# A helical minibinder against a clostridial LytTR domain

The binder covers a patch of strands and loops on an HTH LytTR-type domain-containing protein from Clostridia. This surface offers aromatic side chains and exposed backbone, flanked by acidic loops.

Target sequence: MNEEKYIPIICGKETAKVRVSDVVMVMKDKRKLRIVTDEKEYDFYERMEHVEPLLDSRFFCCLKGCYINLEKVISMTDQTIYFDNGFTFGLGRQNFIKTRQRYKLYLKKTAIR

Starting binder, 88 residues: NKQKRKNRKAAIKFAKEVSKNKKFSKKVRKAAKKQLKKVKKSGKPLTKREKLKALHKVARVFHKVNRDQGGDADSYKAFRDIFRKYAQ

Structure prediction before any mutation:
């Protein structure tokens, strides 16, 4: 069985589905979610708790209300996460340290496989 | 040394490639031209960190334009592919 999962997007005039493997980052903003993907960004009304079960072990909660896809990260330096689509995200020092440790573990696991 | 010179060349090639690609808005192409001028004028080799910062200055403009004006899959894919090629 392929493990392909999708996040349904229903926002105003747009109805779409986004492959979880294409997601770069999911961020909560009040009652909306912002989802950055390889091809565009989506901003729509949705609860994080509906999306969280769709996110797999490639994702890490780098701060409250924000998940990043570790598979899409190319570098972490200067408290900044650089993603392979050119997107960047800044973290406070403690969250950056925790996220970098998790990223190191992710790289170790994927290098073995 | 050798790697720092490669990083500078990569930043120059990135900026040239983005500046010439019609899939990108005028603002994005102008930001790439600005970075091209800056890196060429400096003459200094770049650490990987400095390379990523140069690429990011263009990437910030790209993502801001797409948030403000809406983007399309073709331009996103083109930018991602160019960025990946030189960000290594």
């Amino acid at each position: 069985m392929n493990e392909e999962k999708y996040i349904p997007i229903i926002c105003g005039k747009e109805t779409a589905k986004v492959r979880v493997s294409d997601v770069v980052m999911v961020m909560k903003d009040k009652r909306k979610l912002r989802i950055v993907t390889d091809e565009k960004e989506y901003d729509f009304y949705e609860r994080m708790e509906h999306v969280e079960p769709l996110l797999d072990s490639r994702f890490f909660c780098c701060l409250k209300g924000c998940y990043i896809n570790l598979e899409k990260v190319i570098s972490m330096t200067d408290q900044t996460i650089y993603f392979d689509n050119g997107f960047t995200f800044g973290l406070g020092r403690q969250n950056f340290i925790k996220t970098r440790q998790r990223y190191k573990l992710y790289l170790k696991k994927t290098a073995i496989r | 040394n050798k790697q720092k010179r490669k990083n500078r060349k990569a930043a120059i090639k990135f900026a040239k490639e983005v500046s010439k690609n019609k899939k990108f808005s005028k603002k994005v192409r102008k930001a790439a031209k600005k970075q091209l001028k800056k890196v060429k004028k400096s003459g200094k080799p770049l650490t990987k960190r400095e390379k990523l910062k140069a690429l990011h200055k263009v990437a910030r403009v790209f993502h801001k334009v797409n948030r403000d004006q809406g983007g399309d899959a073709d331009s996103y894919k083109a930018f991602r592919d160019i960025f990946r090629k030189y960000a290594q």

Binder helix 3 runs from target Asp78, across target Tyr82 and Phe87, to target Glu41. Helix 4 meets the target loops carrying Asp38 and Asp84. All substitutions are in the binder, as are all residues not identified as the target's. Every structure and effect on binding here comes from computation, not experiment. Each step modifies the incumbent, the best design so far.

## The acidic loops and their neighbours

Step 1 introduces Arg49Gln + Lys77Arg, which leaves predicted affinity about the same. Position 49 gives up a salt bridge with target Asp78 and rests against target Thr77, while Arg77 gains a bridge to target Glu39. The two changes may offset each other. The starting design remains the incumbent.

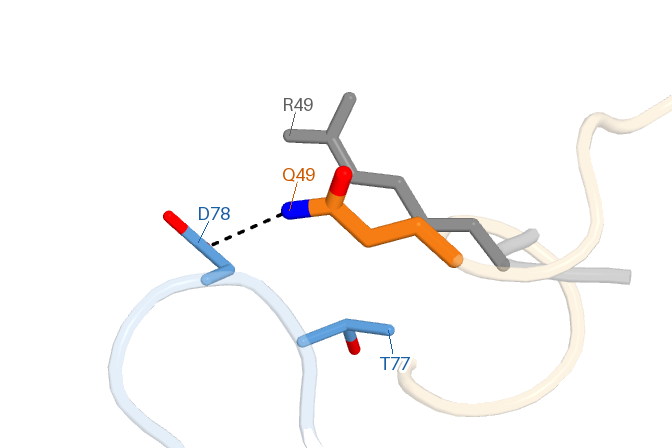
Arg49Gln beside target Thr77 and Asp78, with the old side chain gray, the new one orange and target residues blue. Only one of the repeated predictions is pictured each time, with dashes for its possible hydrogen bonds; the discussion ignores those that don't recur across predictions.

Step 2 is Gly71Glu + Lys77Arg, and in a word the prediction is worse. Neither original residue holds a steady target contact, and the variant cannot be placed reliably, so contacts do not explain the loss.

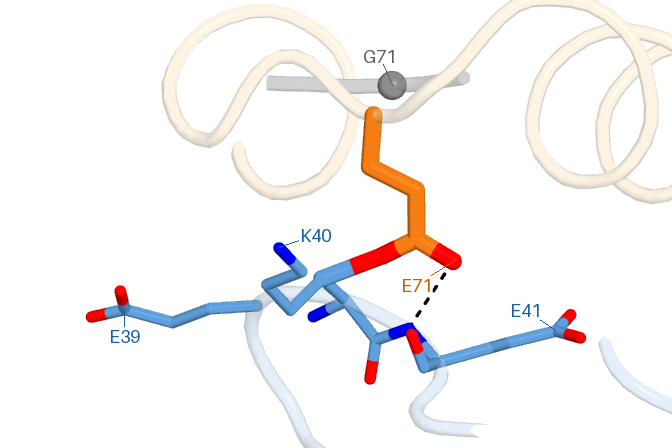
Gly71Glu near target Glu39, Lys40 and Glu41.

Introduced in step 3, Leu52Val + Arg67Lys + Tyr76His + Arg80Lys is a large setback for predicted binding, with no dependable model of the complex. All four side chains shrink. The lysines keep their charge but may be unable to reproduce the arginines' bridges to target Glu41 and Asp38.

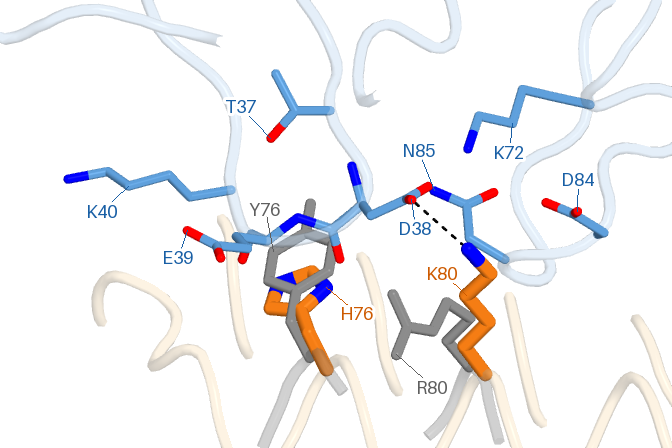
Tyr76His and Arg80Lys with target Asp38, Glu39, Lys40 and Asn85.

Introducing Gln69Pro + Tyr76Trp in step 4 raises predicted affinity. The larger ring still lies against target Glu39 and Lys40 but exchanges target Asp38 for Glu41. Position 69 has no steady contact before or after, and binder Arg84 is no longer close to the like charge of target Lys72. Either the new packing or reduced repulsion could help, and both substitutions enter the incumbent.

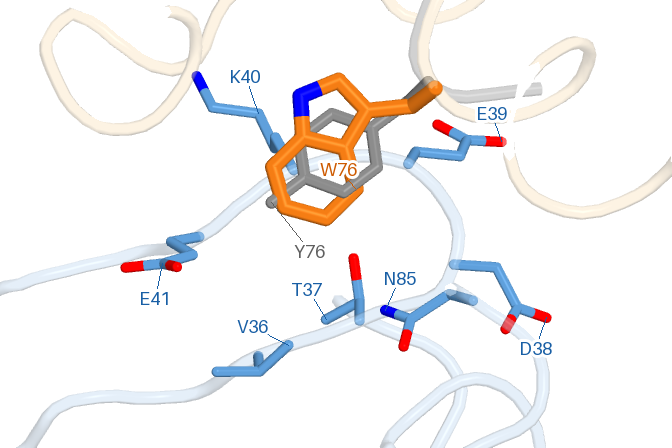
Tyr76Trp alongside target Asp38, Glu39, Lys40 and Glu41.

## Helix 3 and the strand bearing target Tyr82

For step 5, Arg49Glu + Leu52Phe + Gly70Ala + Lys77Gly, the computed verdict is far worse. In the incumbent, Arg49 pairs with target Asp78 and Lys77 with target Glu39. Reversing one charge and removing the other plausibly suits this acidic surface poorly, though the variant's placement is too uncertain to confirm it.

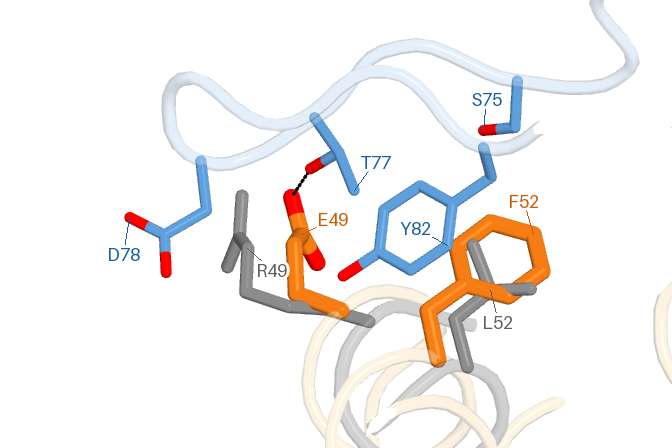
Leu52Phe and Arg49Glu near target Ser75, Thr77, Asp78 and Tyr82.

In step 6, Lys48Leu + Leu52Glu + His56Gln + His63Ser is a major setback for modelled binding. No reliable arrangement emerges. Likely costs include putting a charge where leucine covered target Tyr82, and disturbing the hydrogen bonds from His56 to target Thr88 and from His63 to the backbone of target Asn85 and Phe87.

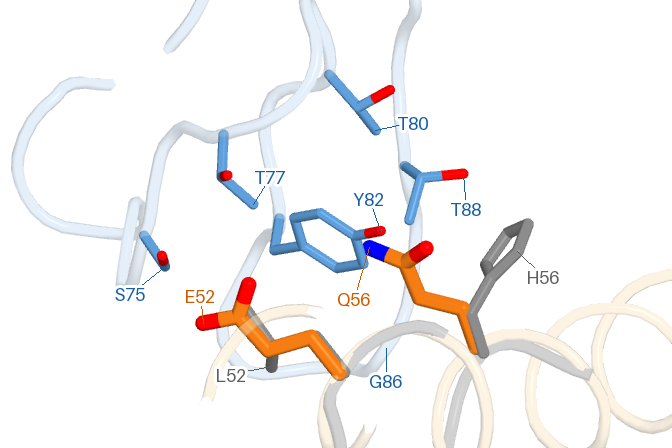
His56Gln and Leu52Glu laid onto the earlier design's pose, near target Tyr82, Gly86 and Thr88.

Introducing Arg49Lys + Lys53Leu in step 7 roughly preserves predicted affinity. Lys49 keeps the bridge to target Asp78, whereas Leu53 loses its own and only grazes target Tyr82. His63 also drops its hydrogen bond to the backbone of target Phe87. Target Asp78 apparently does not need two positive partners. The incumbent is unchanged.

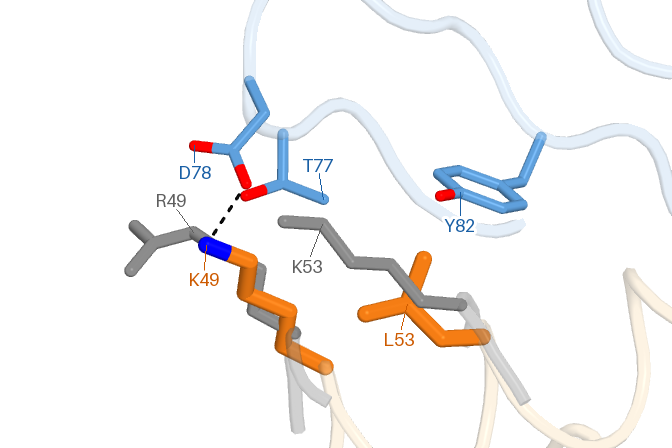
Arg49Lys and Lys53Leu with target Thr77, Asp78 and Tyr82.

Step 8, Arg49Gln + Leu52Ile + Ala59Gly + Trp76Tyr, can be summed up as better for predicted binding. Gln49 trades the bridge with target Asp78 for a hydrogen bond to target Ser75, and Ile52 reaches target Ile74 and Ser75 as well as Tyr82. Gly59 has little contact with target Gly86, and the restored Tyr76 lets go of target Glu41.

Nearby, Lys53 now leans on target Tyr82, and His56 gains contact with target Ile74 and a hydrogen bond to the backbone of target Phe83. Binder Arg80 and Phe83 lose their contacts with target Asn85 and Ile74, respectively. Helix 3 may be seating more closely, but no single substitution can take the credit. This variant becomes the incumbent.

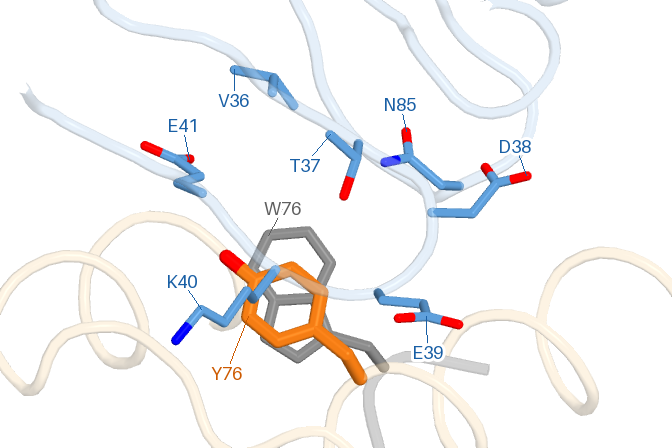
Trp76Tyr beside target Glu39, Lys40 and Glu41.

Made in step 9, Gln49Asn + Phe79Tyr is a large setback for expected binding and leaves the binder's position unresolved. The shorter amide may not reach target Ser75, and tyrosine adds a hydroxyl where Phe79 only brushed target Asn85 and Gly86.

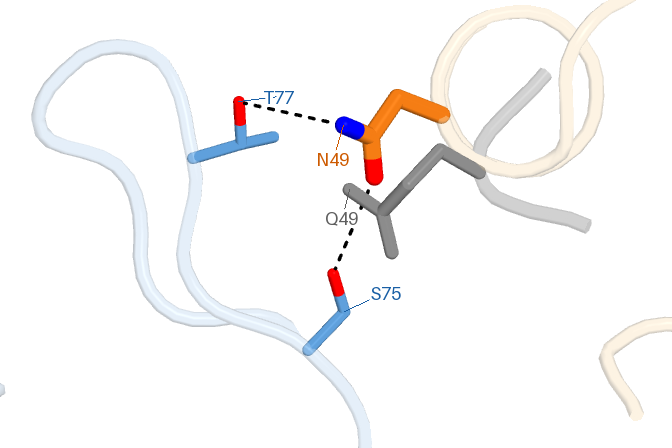
Gln49Asn near target Ser75 and Thr77.

## Around target Glu41 and the adjoining loops

Introducing Gln49Lys + Ile52Tyr + Arg67Tyr + Arg80Met in step 10 sharply lowers predicted affinity. Two arginines facing target Glu41 and Asp38 become neutral, and a bulky ring replaces the isoleucine against target Ile74, Ser75 and Tyr82. Any of these could be costly, and there is no trustworthy model of the new contacts.

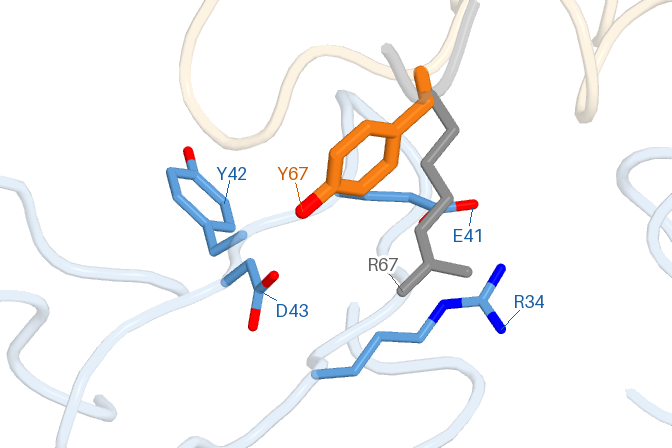
Arg67Tyr laid onto the earlier design's pose, with target Arg34, Glu41 and Asp43.

Step 11 is Gln49Lys + Arg67Lys, and the prediction is far worse. Lys49 loses the hydrogen bond to target Ser75. Lys67 loses the arginine's packing and its bridge to target Glu41, yet stays near the positive target Arg34. Lys49 was tolerated in an earlier background, so position 67 is the stronger suspect: arginine's longer reach and broad charged tip may matter as much as its charge.

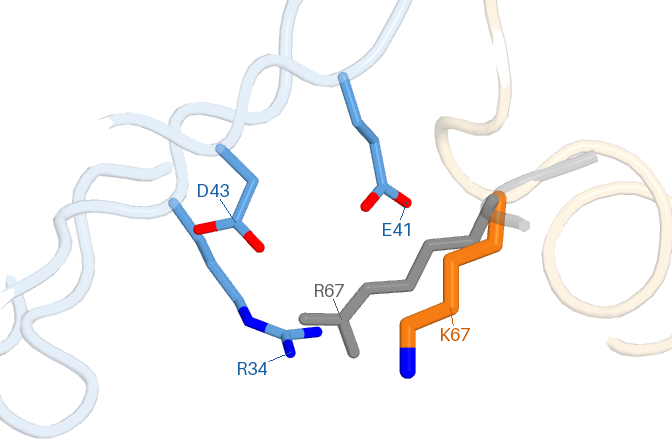
Arg67Lys among target Arg34, Glu41 and Asp43.

Introduced in step 12, Gly70Glu + Phe79Tyr is a severe setback for computed binding. Glu70 gains a bridge to target Lys13, Tyr79 still only skims target Asn85 and Gly86, and binder Tyr76 and Phe83 add packing. These contacts do not explain the loss, though Phe79Tyr is shared with step 9.

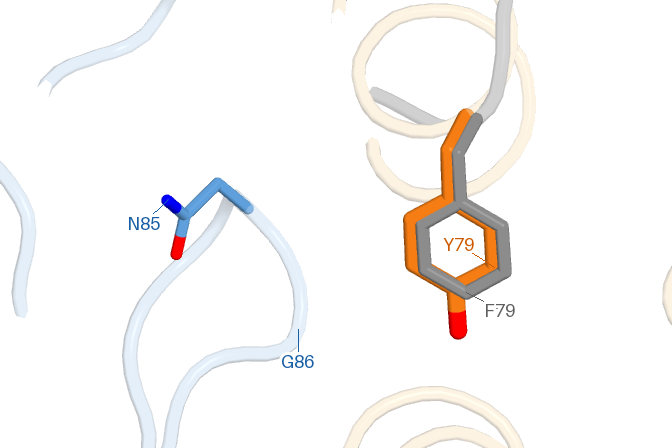
Phe79Tyr beside target Asn85 and Gly86.

Step 13 introduces Gly59Ala + Arg80Met, which greatly lowers predicted affinity and gives no well-defined complex. Ala59 was compatible with earlier incumbents, so losing the positive Arg80 against target Asp38 is the likelier cause. The alanine's methyl group could also fit less well after step 8.

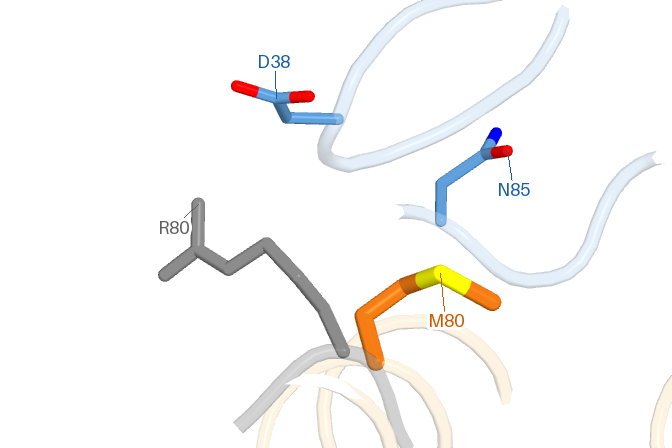
Arg80Met near target Asp38 and Asn85.

The prediction for step 14, Arg67Tyr + Asp74Lys, is far worse. Tyr67 lies against target Arg34 but cannot form a salt bridge with target Glu41, and position 74 has no steady contact in either form. New hydrogen bonds from His63 to target Glu41 and from Tyr76 to the backbone of target Thr37 apparently do not compensate.

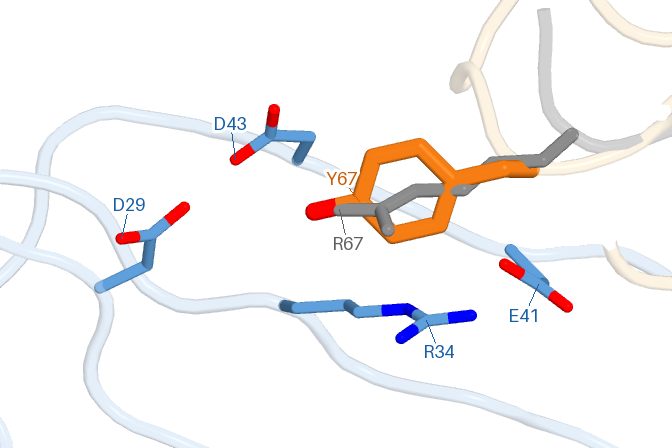
Arg67Tyr with target Asp29, Arg34, Glu41 and Asp43.

Introduced in step 15, Pro69Gln + Gly71Glu is a large improvement for predicted binding. Neither new residue steadily touches the target. Instead, Arg67 gains a second bridge, to target Asp43, while Tyr76 adds contact with target Asp38 and a hydrogen bond to the backbone of target Thr37. Removing proline from the end of helix 3 and glycine from the following loop may reposition these neighbours. Gly71Glu accompanied a loss in step 2 and Pro69 a gain in step 4, so context seems to matter. Both substitutions are carried forward.

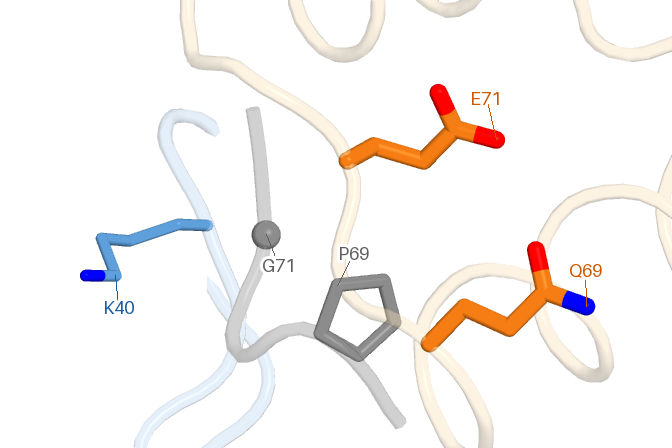
Pro69Gln and Gly71Glu near target Lys40.

## The charged rim and the central backbone

Introducing Arg80Met + Arg84Lys in step 16 strongly lowers predicted affinity. In this incumbent, Arg80 bonds to the backbone of target Asp38 and bridges to target Glu39, whereas methionine merely rests on target Asn85. Lys84 keeps the bridge to target Asp38 but loses the one to target Asp84, and Lys77 disengages from target Glu39. A network of charge pairs appears to unravel.

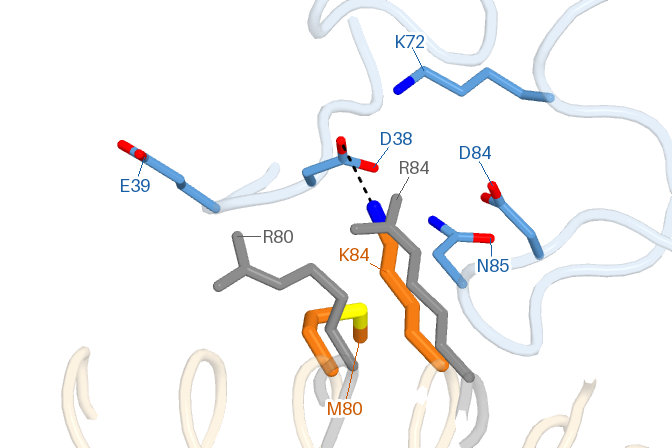
Arg84Lys and Arg80Met with target Asp38, Glu39, Asp84 and Asn85.

Step 17, Gln49Lys + Val58Ile + Arg67Tyr + Gln69Pro, is predicted to be far worse. Tyr67 retains packing but forfeits the bridges to target Glu41 and Asp43, which Pro69 only grazes. Positions 49 and 52 both lose hold of target Ser75, and position 58 remains without a steady contact. The lost bridges are a plausible cause, as in steps 11 and 14.

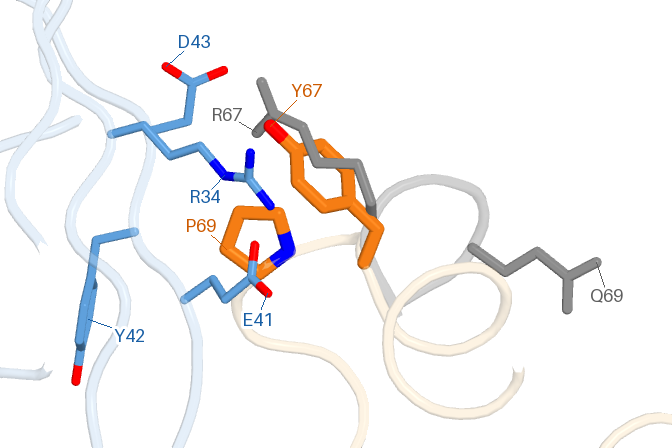
Arg67Tyr and Gln69Pro near target Arg34, Glu41 and Asp43.

In step 18, His56Phe + His63Asn + Phe83Glu + Arg84Gly is a heavy setback for modelled binding, with no reliable placement. Both histidines that bond to target backbone are replaced. Helix 4 also acquires a negative charge beside target Asp84 and loses the arginine that paired with it, probably turning attraction into repulsion.

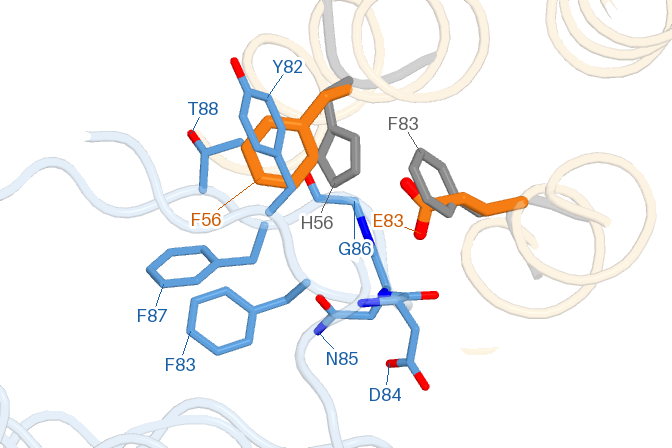
His56Phe and Phe83Glu laid onto the earlier design's pose, along target Tyr82 through Thr88.

## The whole interface

The best design is the incumbent from step 15, predicted to bind far better than the start and with a confidently modelled interface. Its net substitutions are Arg49Gln + Leu52Ile + Ala59Gly + Gly71Glu.

Final sequence: NKQKRKNRKAAIKFAKEVSKNKKFSKKVRKAAKKQLKKVKKSGKPLTKQEKIKALHKVGRVFHKVNRDQGEDADSYKAFRDIFRKYAQ

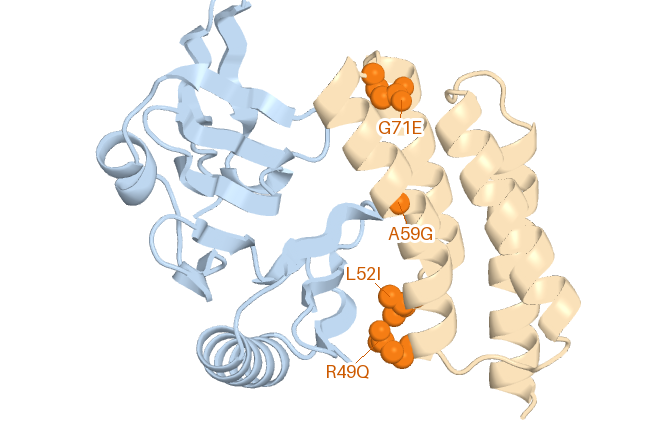
The final complex, with the target pale blue, the binder pale orange and side chains that differ from the start as orange spheres.

The predictions favor a medium-sized aliphatic side chain, Ile52, against target Ile74 and Tyr82, with Gln49 bonding to target Ser75 and Lys53 pairing with target Asp78. In the centre, they favor His56 and His63 as hydrogen-bond partners for target backbone, a small residue at 59, and binder Phe83 over target Asp84 to Gly86. Arg60 adds a hydrogen bond to target Thr88.

Along the acidic rim, they favor arginines: Arg67 for target Glu41 and Asp43, Arg80 for target Asp38 and Glu39, and Arg84 for target Asp38 and Asp84. An aromatic ring at 76 covers the neighbouring loop, with Lys77 as a further partner for target Glu39. The turn around positions 69 to 71 appears to influence these contacts indirectly.

Since every step combines substitutions, the cautions are inferences. The predictions argue against lysine or tyrosine at 67, lysine or methionine at 80, tyrosine at 79, aromatic or acidic residues at 52, replacing the two central histidines, and placing negative charges opposite the target's aspartates.